Building a minibinder against a GntR family regulator

The target is a GntR family transcriptional regulator from Gordonibacter sp.

Target sequence: MSAGSMPAPRTERFALDTDTTTPPWMQLRLWLIDQIKRGIYQPGDRMPTIRALAAEVSMNNNTASKAYTSMINDGYLQSRQGSGVFASDLASPNKDERGKIVDFALESCIATCRDLGLSLHDIEKTIQKRIRGIELREEQLIHEEDERSR

Starting binder: SIEKFTFSRISDSAEYLSELAKESPPKSRLLLRAGIQFAAEAYAYMMKNGLELERVELTVERDKNGNPVEIYIKIITKDGEIIEKRLSVPQ

The predicted pose of the binder on its target:
Amino acid sequence: MSAGSMPAPRTERFALDTDTTTPPWMQLRLWLIDQIKRGIYQPGDRMPTIRALAAEVSMNNNTASKAYTSMINDGYLQSRQGSGVFASDLASPNKDERGKIVDFALESCIATCRDLGLSLHDIEKTIQKRIRGIELREEQLIHEEDERSR
Amino acid sequence: SIEKFTFSRISDSAEYLSELAKESPPKSRLLLRAGIQFAAEAYAYMMKNGLELERVELTVERDKNGNPVEIYIKIITKDGEIIEKRLSVPQ
């Protein structure tokens, strides 16, 4: 009977590494992704509740919740309202991959600008000026190309 | 110490480096942010050239205080091309 009656095979238990600056919730997320990759949780499998997961890995509910929320946001898990949290198919292409990479690159750039002393307002203004300059240059190149084609 | 990771998505390696940077001192943030930029550039190169990811391998070396001091990012394509970078904190 395939109705989720088979227990996950016993494998490596989660072990928090206290000698790293990697946050505990990220360590749990990485471990959970590994469990899905190894087939312990298959696509469509119901994941443990936050309370059950927290108990299993000896962590507080907030840490388990943050790991799940992060994984849902990144497409590793799916939340089905009223039904729980389910493992996604990791082999499927993530349509939002480019968008996520752009987000992390921008976050990094903004953080660096703030370390240089810029306010968020200053950053916004600077980016707008840079974008407008690019637009004007591209408009000029199109005009020059049209003139040459005459 | 040396910690090794394998990711199925470039975005997962970028997210890891981003989260690590939030908790890291200034020298480590320098190298971690450079790693994020490299990941984005590698992704763009792969898209332009029609390359498909096999995996990302990330190695993080830490000092005695647990702070990242070196990272080695290895992006491996399905056709065997390797796009890689080693980044270290300045002395």

Every structure here is predicted, and every statement about binding comes from computation rather than measurement.

Step 1. We begin with Phe7Asn, in the binder's first strand, where the ring rests against target Leu30. The binder bearing this change is predicted to underperform the starting design. Asn7 only grazes the target's Leu30 and Lys37, and a small polar amide is probably a poor partner for leucine.

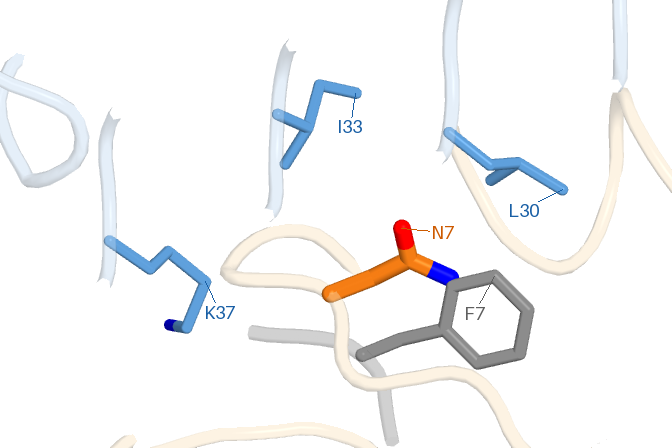
Phe7Asn near target Leu30, Ile33 and Lys37, with the old side chain gray, the new one orange and target residues blue. Only one of the repeated predictions is pictured each time, with dashes for its possible hydrogen bonds; the discussion ignores those that don't recur across predictions.

Step 2. Consider Ser8Val, Arg9Lys and Ile36Glu together. The binder's loop residue Ser8 hydrogen-bonds to target Lys37, Arg9 hydrogen-bonds to the target's Asp74 backbone and lies against Tyr76 and Asn94, and Ile36 in helix 2 meets target Phe104 and Ser108. Relative to the best design so far, predicted affinity is sharply lowered. No reliable binding arrangement emerges. A charge beside Phe104 could be costly, but we cannot separate the changes.

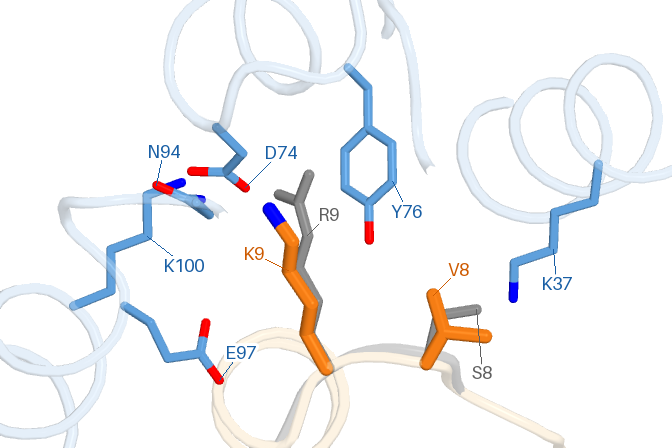
Arg9Lys and Ser8Val, laid onto the earlier pose, near target Lys37, Asp74, Tyr76 and Asn94.

Step 3. Tyr43Phe removes the hydroxyl from a helix 2 ring lying against target Glu97, Arg98 and Ile101. Carrying it, the binder is predicted to bind worse than the best design so far. Phe43 keeps the same neighbors, so its contacts don't explain the drop, although binder Ser8 loses its hydrogen bond elsewhere.

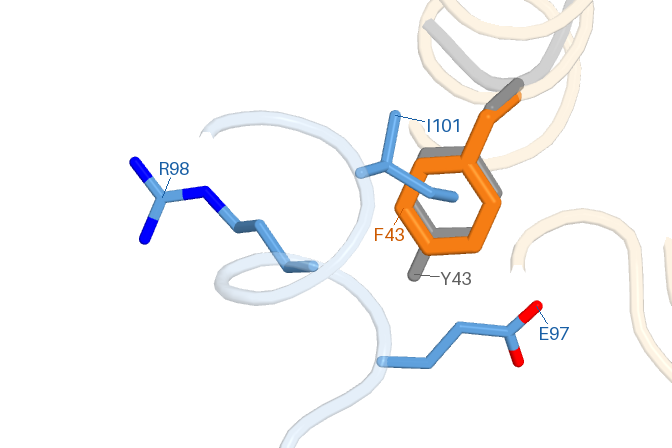
Tyr43Phe beside target Glu97, Arg98 and Ile101.

Step 4. Next comes Asp12Phe, in helix 1. The aspartate forms a salt bridge with target Arg29 and a hydrogen bond with target Tyr76, despite sitting near the target's acidic Asp74. Here's the prediction for this variant: it binds worse. Phe12 merely leans on target Arg29, and the binder moves. Those polar bonds probably help fix its position.

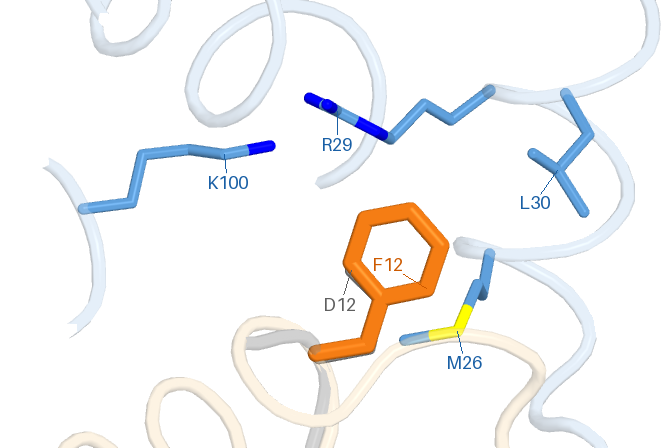
Asp12Phe near target Met26, Arg29 and Leu30, with the old binder laid onto the new pose.

Step 5. Now we combine Arg9Phe, Ile10Asn and Pro68Leu. Binder Arg9 reaches target Asp74 and Tyr76, Ile10 touches target Ile101 and bonds through its backbone to Glu97, and Pro68 sits in a loop without lasting target contact. With these in place, the binder is expected to bind far worse. It has no dependable placement, perhaps because a hydrogen-bond donor and a hydrophobic contact disappear together.

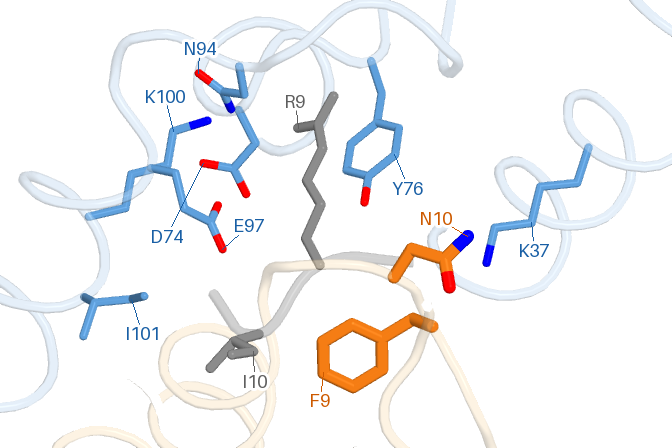
Arg9Phe and Ile10Asn, laid onto the earlier pose, near target Asp74, Tyr76, Glu97 and Ile101.

Step 6. Take Thr6Glu, Phe7Tyr and Ser8Glu. In the binder, Thr6 brushes target Lys37, Ser8 bonds to that lysine, and Phe7 covers target Leu30. Predicted binding strength is lower than for the best design so far. The binder repositions, and none of the new residues holds the target. Acids near a lysine might seem attractive, but no salt bridge forms here.

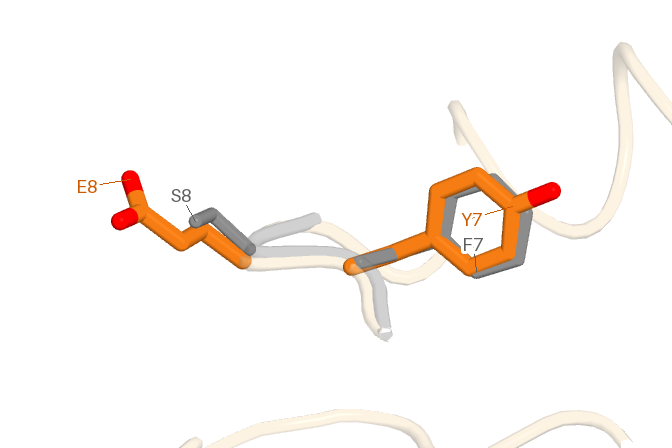
Ser8Glu and Phe7Tyr, with the old binder laid onto the new pose and no target residue close enough to draw.

Step 7. Ser8Glu returns with Ser11His and Asp12Pro. Binder Ser8 bonds to target Lys37, Ser11 to target Glu97 through both backbone and side chain, and Asp12 to target Arg29 and Tyr76. This binder is predicted to underperform the best design so far. Glu8 now pairs with Lys37 and His11 bonds to target Asp74, but the side-chain bond to Glu97 goes, and Pro12 makes neither of the aspartate's bonds. The losses apparently outweigh the gains.

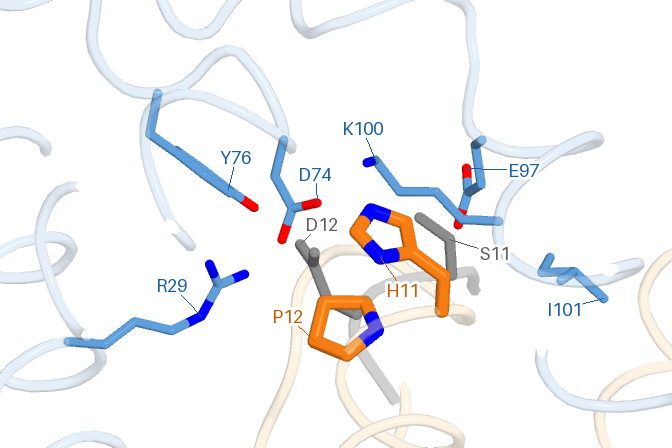
Ser11His and Asp12Pro near target Arg29, Asp74, Tyr76 and Glu97.

Step 8. Consider Ser11Gly, Glu19Leu and Arg62His. Binder Ser11 holds target Glu97, Glu19 lies against target Trp25 and Met26, and Arg62 in strand 2 hydrogen-bonds to target Thr20 and Thr21. Computed affinity is lowered. The binder settles differently: Gly11 keeps only its backbone bond, Leu19 trades target Trp25 for Arg29, and His62 holds only Thr21. Any of these could contribute.

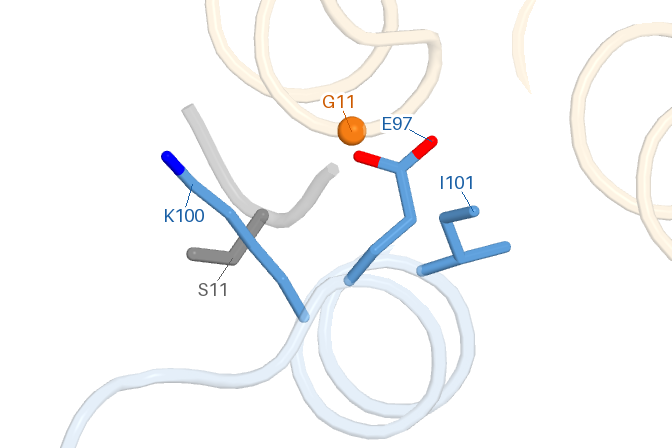
Ser11Gly beside target Glu97, Lys100 and Ile101.

Step 9. Here we try Phe7Tyr alone, adding a hydroxyl to the ring on target Leu30. Carrying it, the binder is modelled to bind worse than the best design so far. The pose changes, and both Tyr7 and the binder's Phe5 leave Leu30. Together with the asparagine result, this suggests the spot prefers a nonpolar side chain.

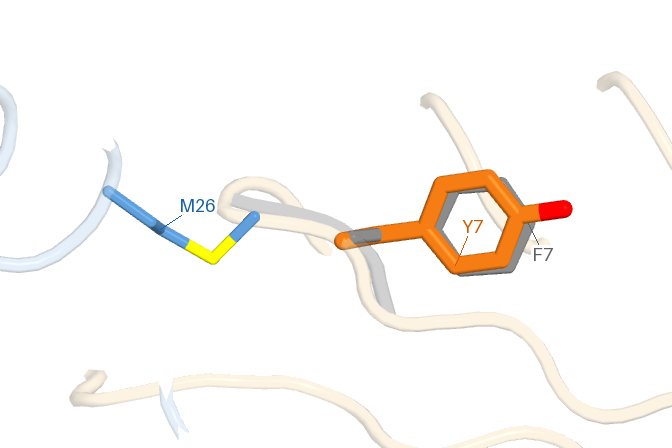
Phe7Tyr near target Met26, with the old binder laid onto the new pose.

Step 10. Glu15Asp shortens a helix 1 side chain that touches target Met26 and Phe104 and forms a salt bridge with target Arg29. The prediction for this variant is that it binds worse. Asp15 still touches Phe104 but loses Met26 and Arg29, while staying near the target's negative Asp74. It probably lacks the necessary reach.

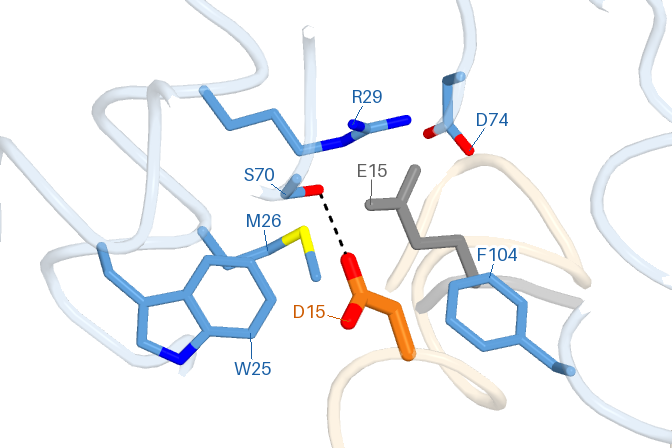
Glu15Asp among target Trp25, Met26, Arg29, Ser70, Asp74 and Phe104.

Step 11. Ala14Met lengthens a helix 1 residue whose methyl group meets target Phe104. With it in place, the binder is expected to bind better. Met14 touches both Ile101 and Phe104 on the target, so its flexible, nonpolar chain likely fills space that alanine leaves open. We carry this change forward in the new best design so far.

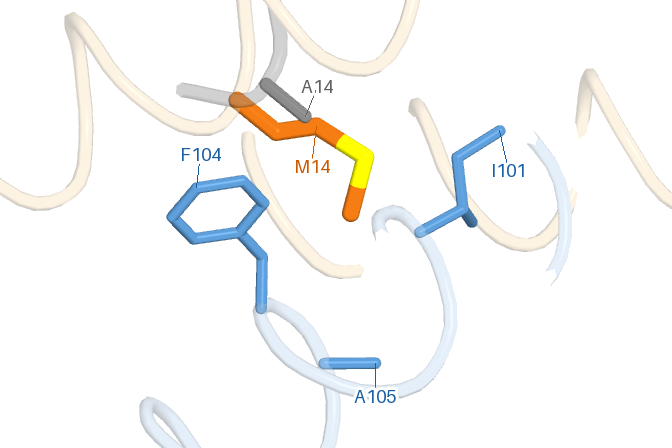
Ala14Met beside target Ile101, Phe104 and Ala105.

Step 12. Asp12Arg reverses the charge on the residue bonded to target Arg29 and Tyr76. Predicted binding strength is lower than for the best design so far, which now contains Met14. Arg12 loses both bonds and only skims target Leu90. Repulsion from target Arg29 may add to the cost of removing the carboxylate.

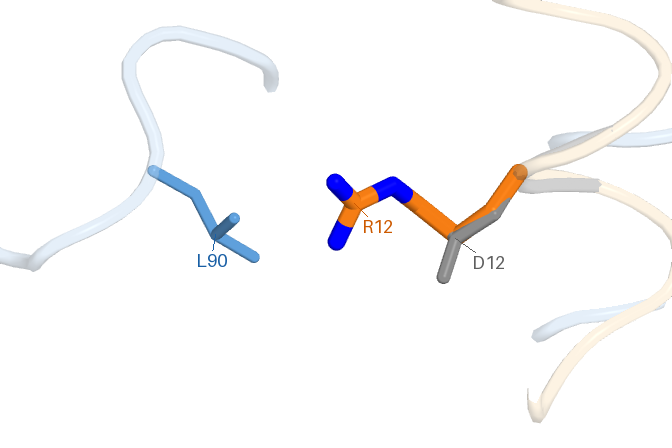
Asp12Arg near target Leu90, with the old binder laid onto the new pose.

Step 13. Now for Arg9Ile. In the current binder, the arginine hydrogen-bonds to target Tyr76 and the Asp74 backbone, and touches Asn94. The binder bearing isoleucine is predicted to underperform the best design so far. Ile9 retains only nonpolar contact with Tyr76, suggesting that arginine's length and hydrogen-bonding tip matter.

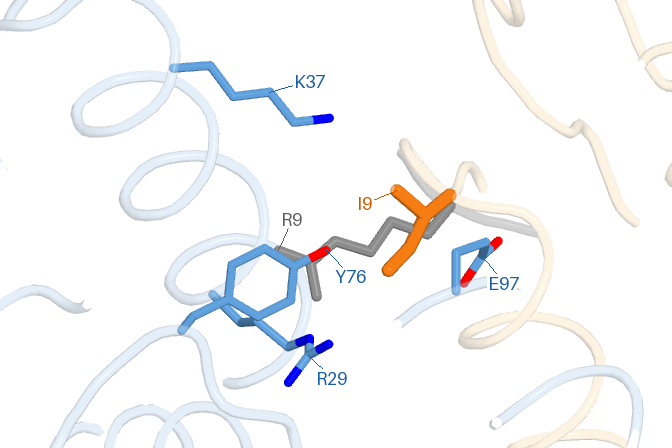
Arg9Ile near target Arg29, Lys37, Tyr76 and Glu97, with the old binder laid onto the new pose.

Step 14. Consider Tyr16Phe, Glu19Asp and Ile36Leu. Binder Tyr16 hydrogen-bonds to target Thr22, Glu19 touches target Trp25, and Ile36 touches target Ser108. Modelled affinity is lowered. The binder shifts, and although Leu36 meets both Phe104 and Ser108 on the target, Phe16 and Asp19 lose their hold. The missing hydroxyl or the shorter acid may be responsible.

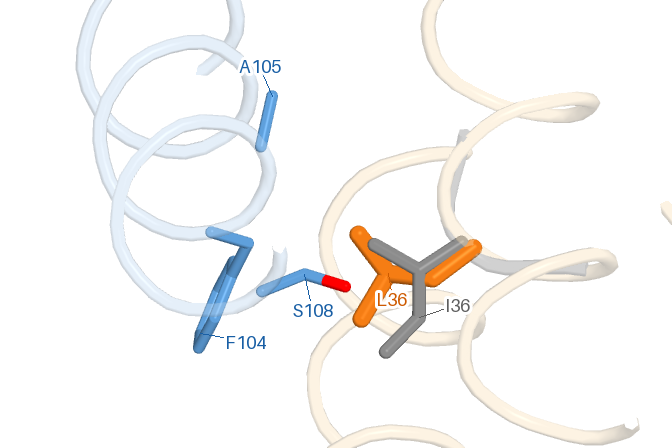
Ile36Leu near target Phe104, Ala105 and Ser108, with the old binder laid onto the new pose.

Step 15. Ala40Ile enlarges a helix 2 residue that lightly touches target Ile101 and Ala105. Carrying it, the binder is predicted to bind worse than the best design so far. Ile40 rests against Ala105, and the contacts show no clear cause. There may be too little room for a branched side chain.

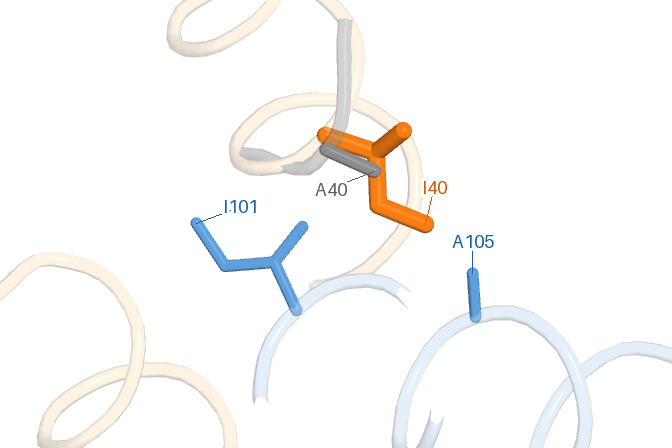
Ala40Ile beside target Ile101 and Ala105.

Step 16. We combine Asp12Trp, Ser18His and Arg62Asn. Binder Asp12 holds target Arg29 and Tyr76, Ser18 touches target Phe104 and bonds to Glu107, and Arg62 bonds to target Thr20 and Thr21. Here's the prediction: this variant binds worse. His18 preserves the serine's contacts, but Trp12 just grazes target Leu90 and Asn62 lets go. That fits the earlier replacements of Asp12, without isolating the cause.

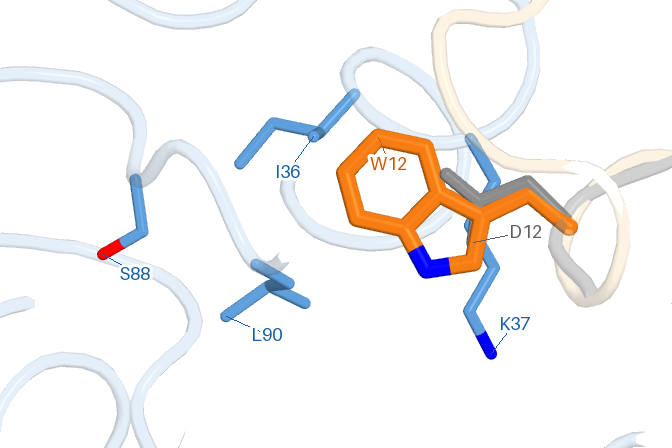
Asp12Trp near target Ile36, Lys37, Ser88 and Leu90, with the old binder laid onto the new pose.

Step 17. Take Glu15Tyr, Gln37Leu and Met46Leu. Binder Glu15 touches target Met26 and Phe104 and pairs with target Arg29, close to the like-charged Asp74, while Gln37 and Met46 in helix 2 make no sustained target contact. With these in place, the binder is expected to bind better than the best design so far, and we keep all three. Tyr15 gives up the salt bridge but spreads across the target's Trp25, Met26, Arg29, Ser70 and Phe104. Broader packing and relief from Asp74 are likely reasons. Neither leucine engages the target, but they could act through the fold, so tyrosine cannot take sole credit.

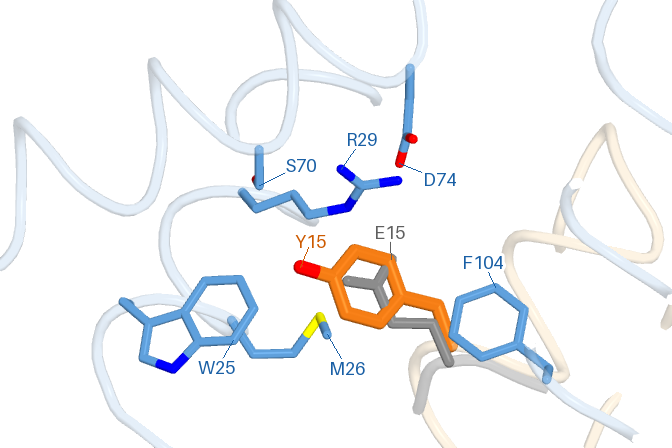
Glu15Tyr among target Trp25, Met26, Arg29, Ser70, Asp74 and Phe104.

The best design overall carries Ala14Met, Glu15Tyr, Gln37Leu and Met46Leu. It is predicted to bind far better than the starting binder, with a confidently modelled interface.

Final binder: SIEKFTFSRISDSMYYLSELAKESPPKSRLLLRAGILFAAEAYAYLMKNGLELERVELTVERDKNGNPVEIYIKIITKDGEIIEKRLSVPQ

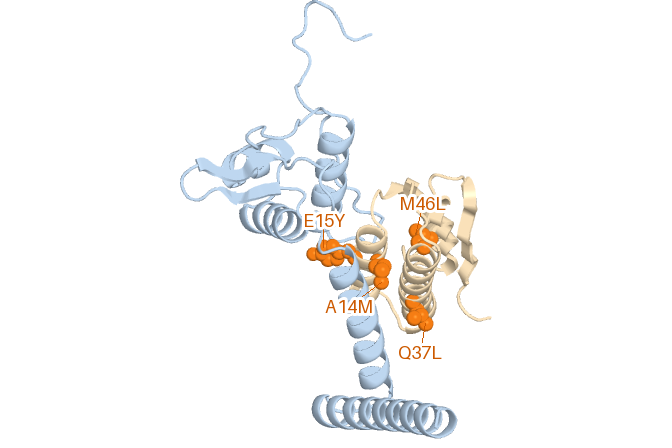
The whole final complex, with the target pale blue, the binder pale orange and side chains that differ from the start as orange spheres.

So what does this target want? The predictions favor fuller packing from the binder's first helix: a long nonpolar residue at 14 against target Ile101 and Phe104, and probably a large aromatic at 15 reaching Trp25 and Met26. Around these, they favor keeping the binder's Asp12 for target Arg29 and Tyr76, Arg9 for the target's Asp74 backbone and Tyr76, Phe7 on target Leu30, and Tyr43 along target Glu97, Arg98 and Ile101. Binder Ile10, Ser11, Tyr16, Glu19, Ile36 and Arg62 also line the interface, but change only in combinations, so their individual requirements are less certain.

The predictions disfavor polar groups at binder position 7, losing the carboxylate at 12 or the arginine at 9, shortening 15, removing the hydroxyl at 43 and adding branched bulk at 40. Extra size appears to help where it extends hydrophobic contact while leaving the polar anchors at 9 and 12 intact.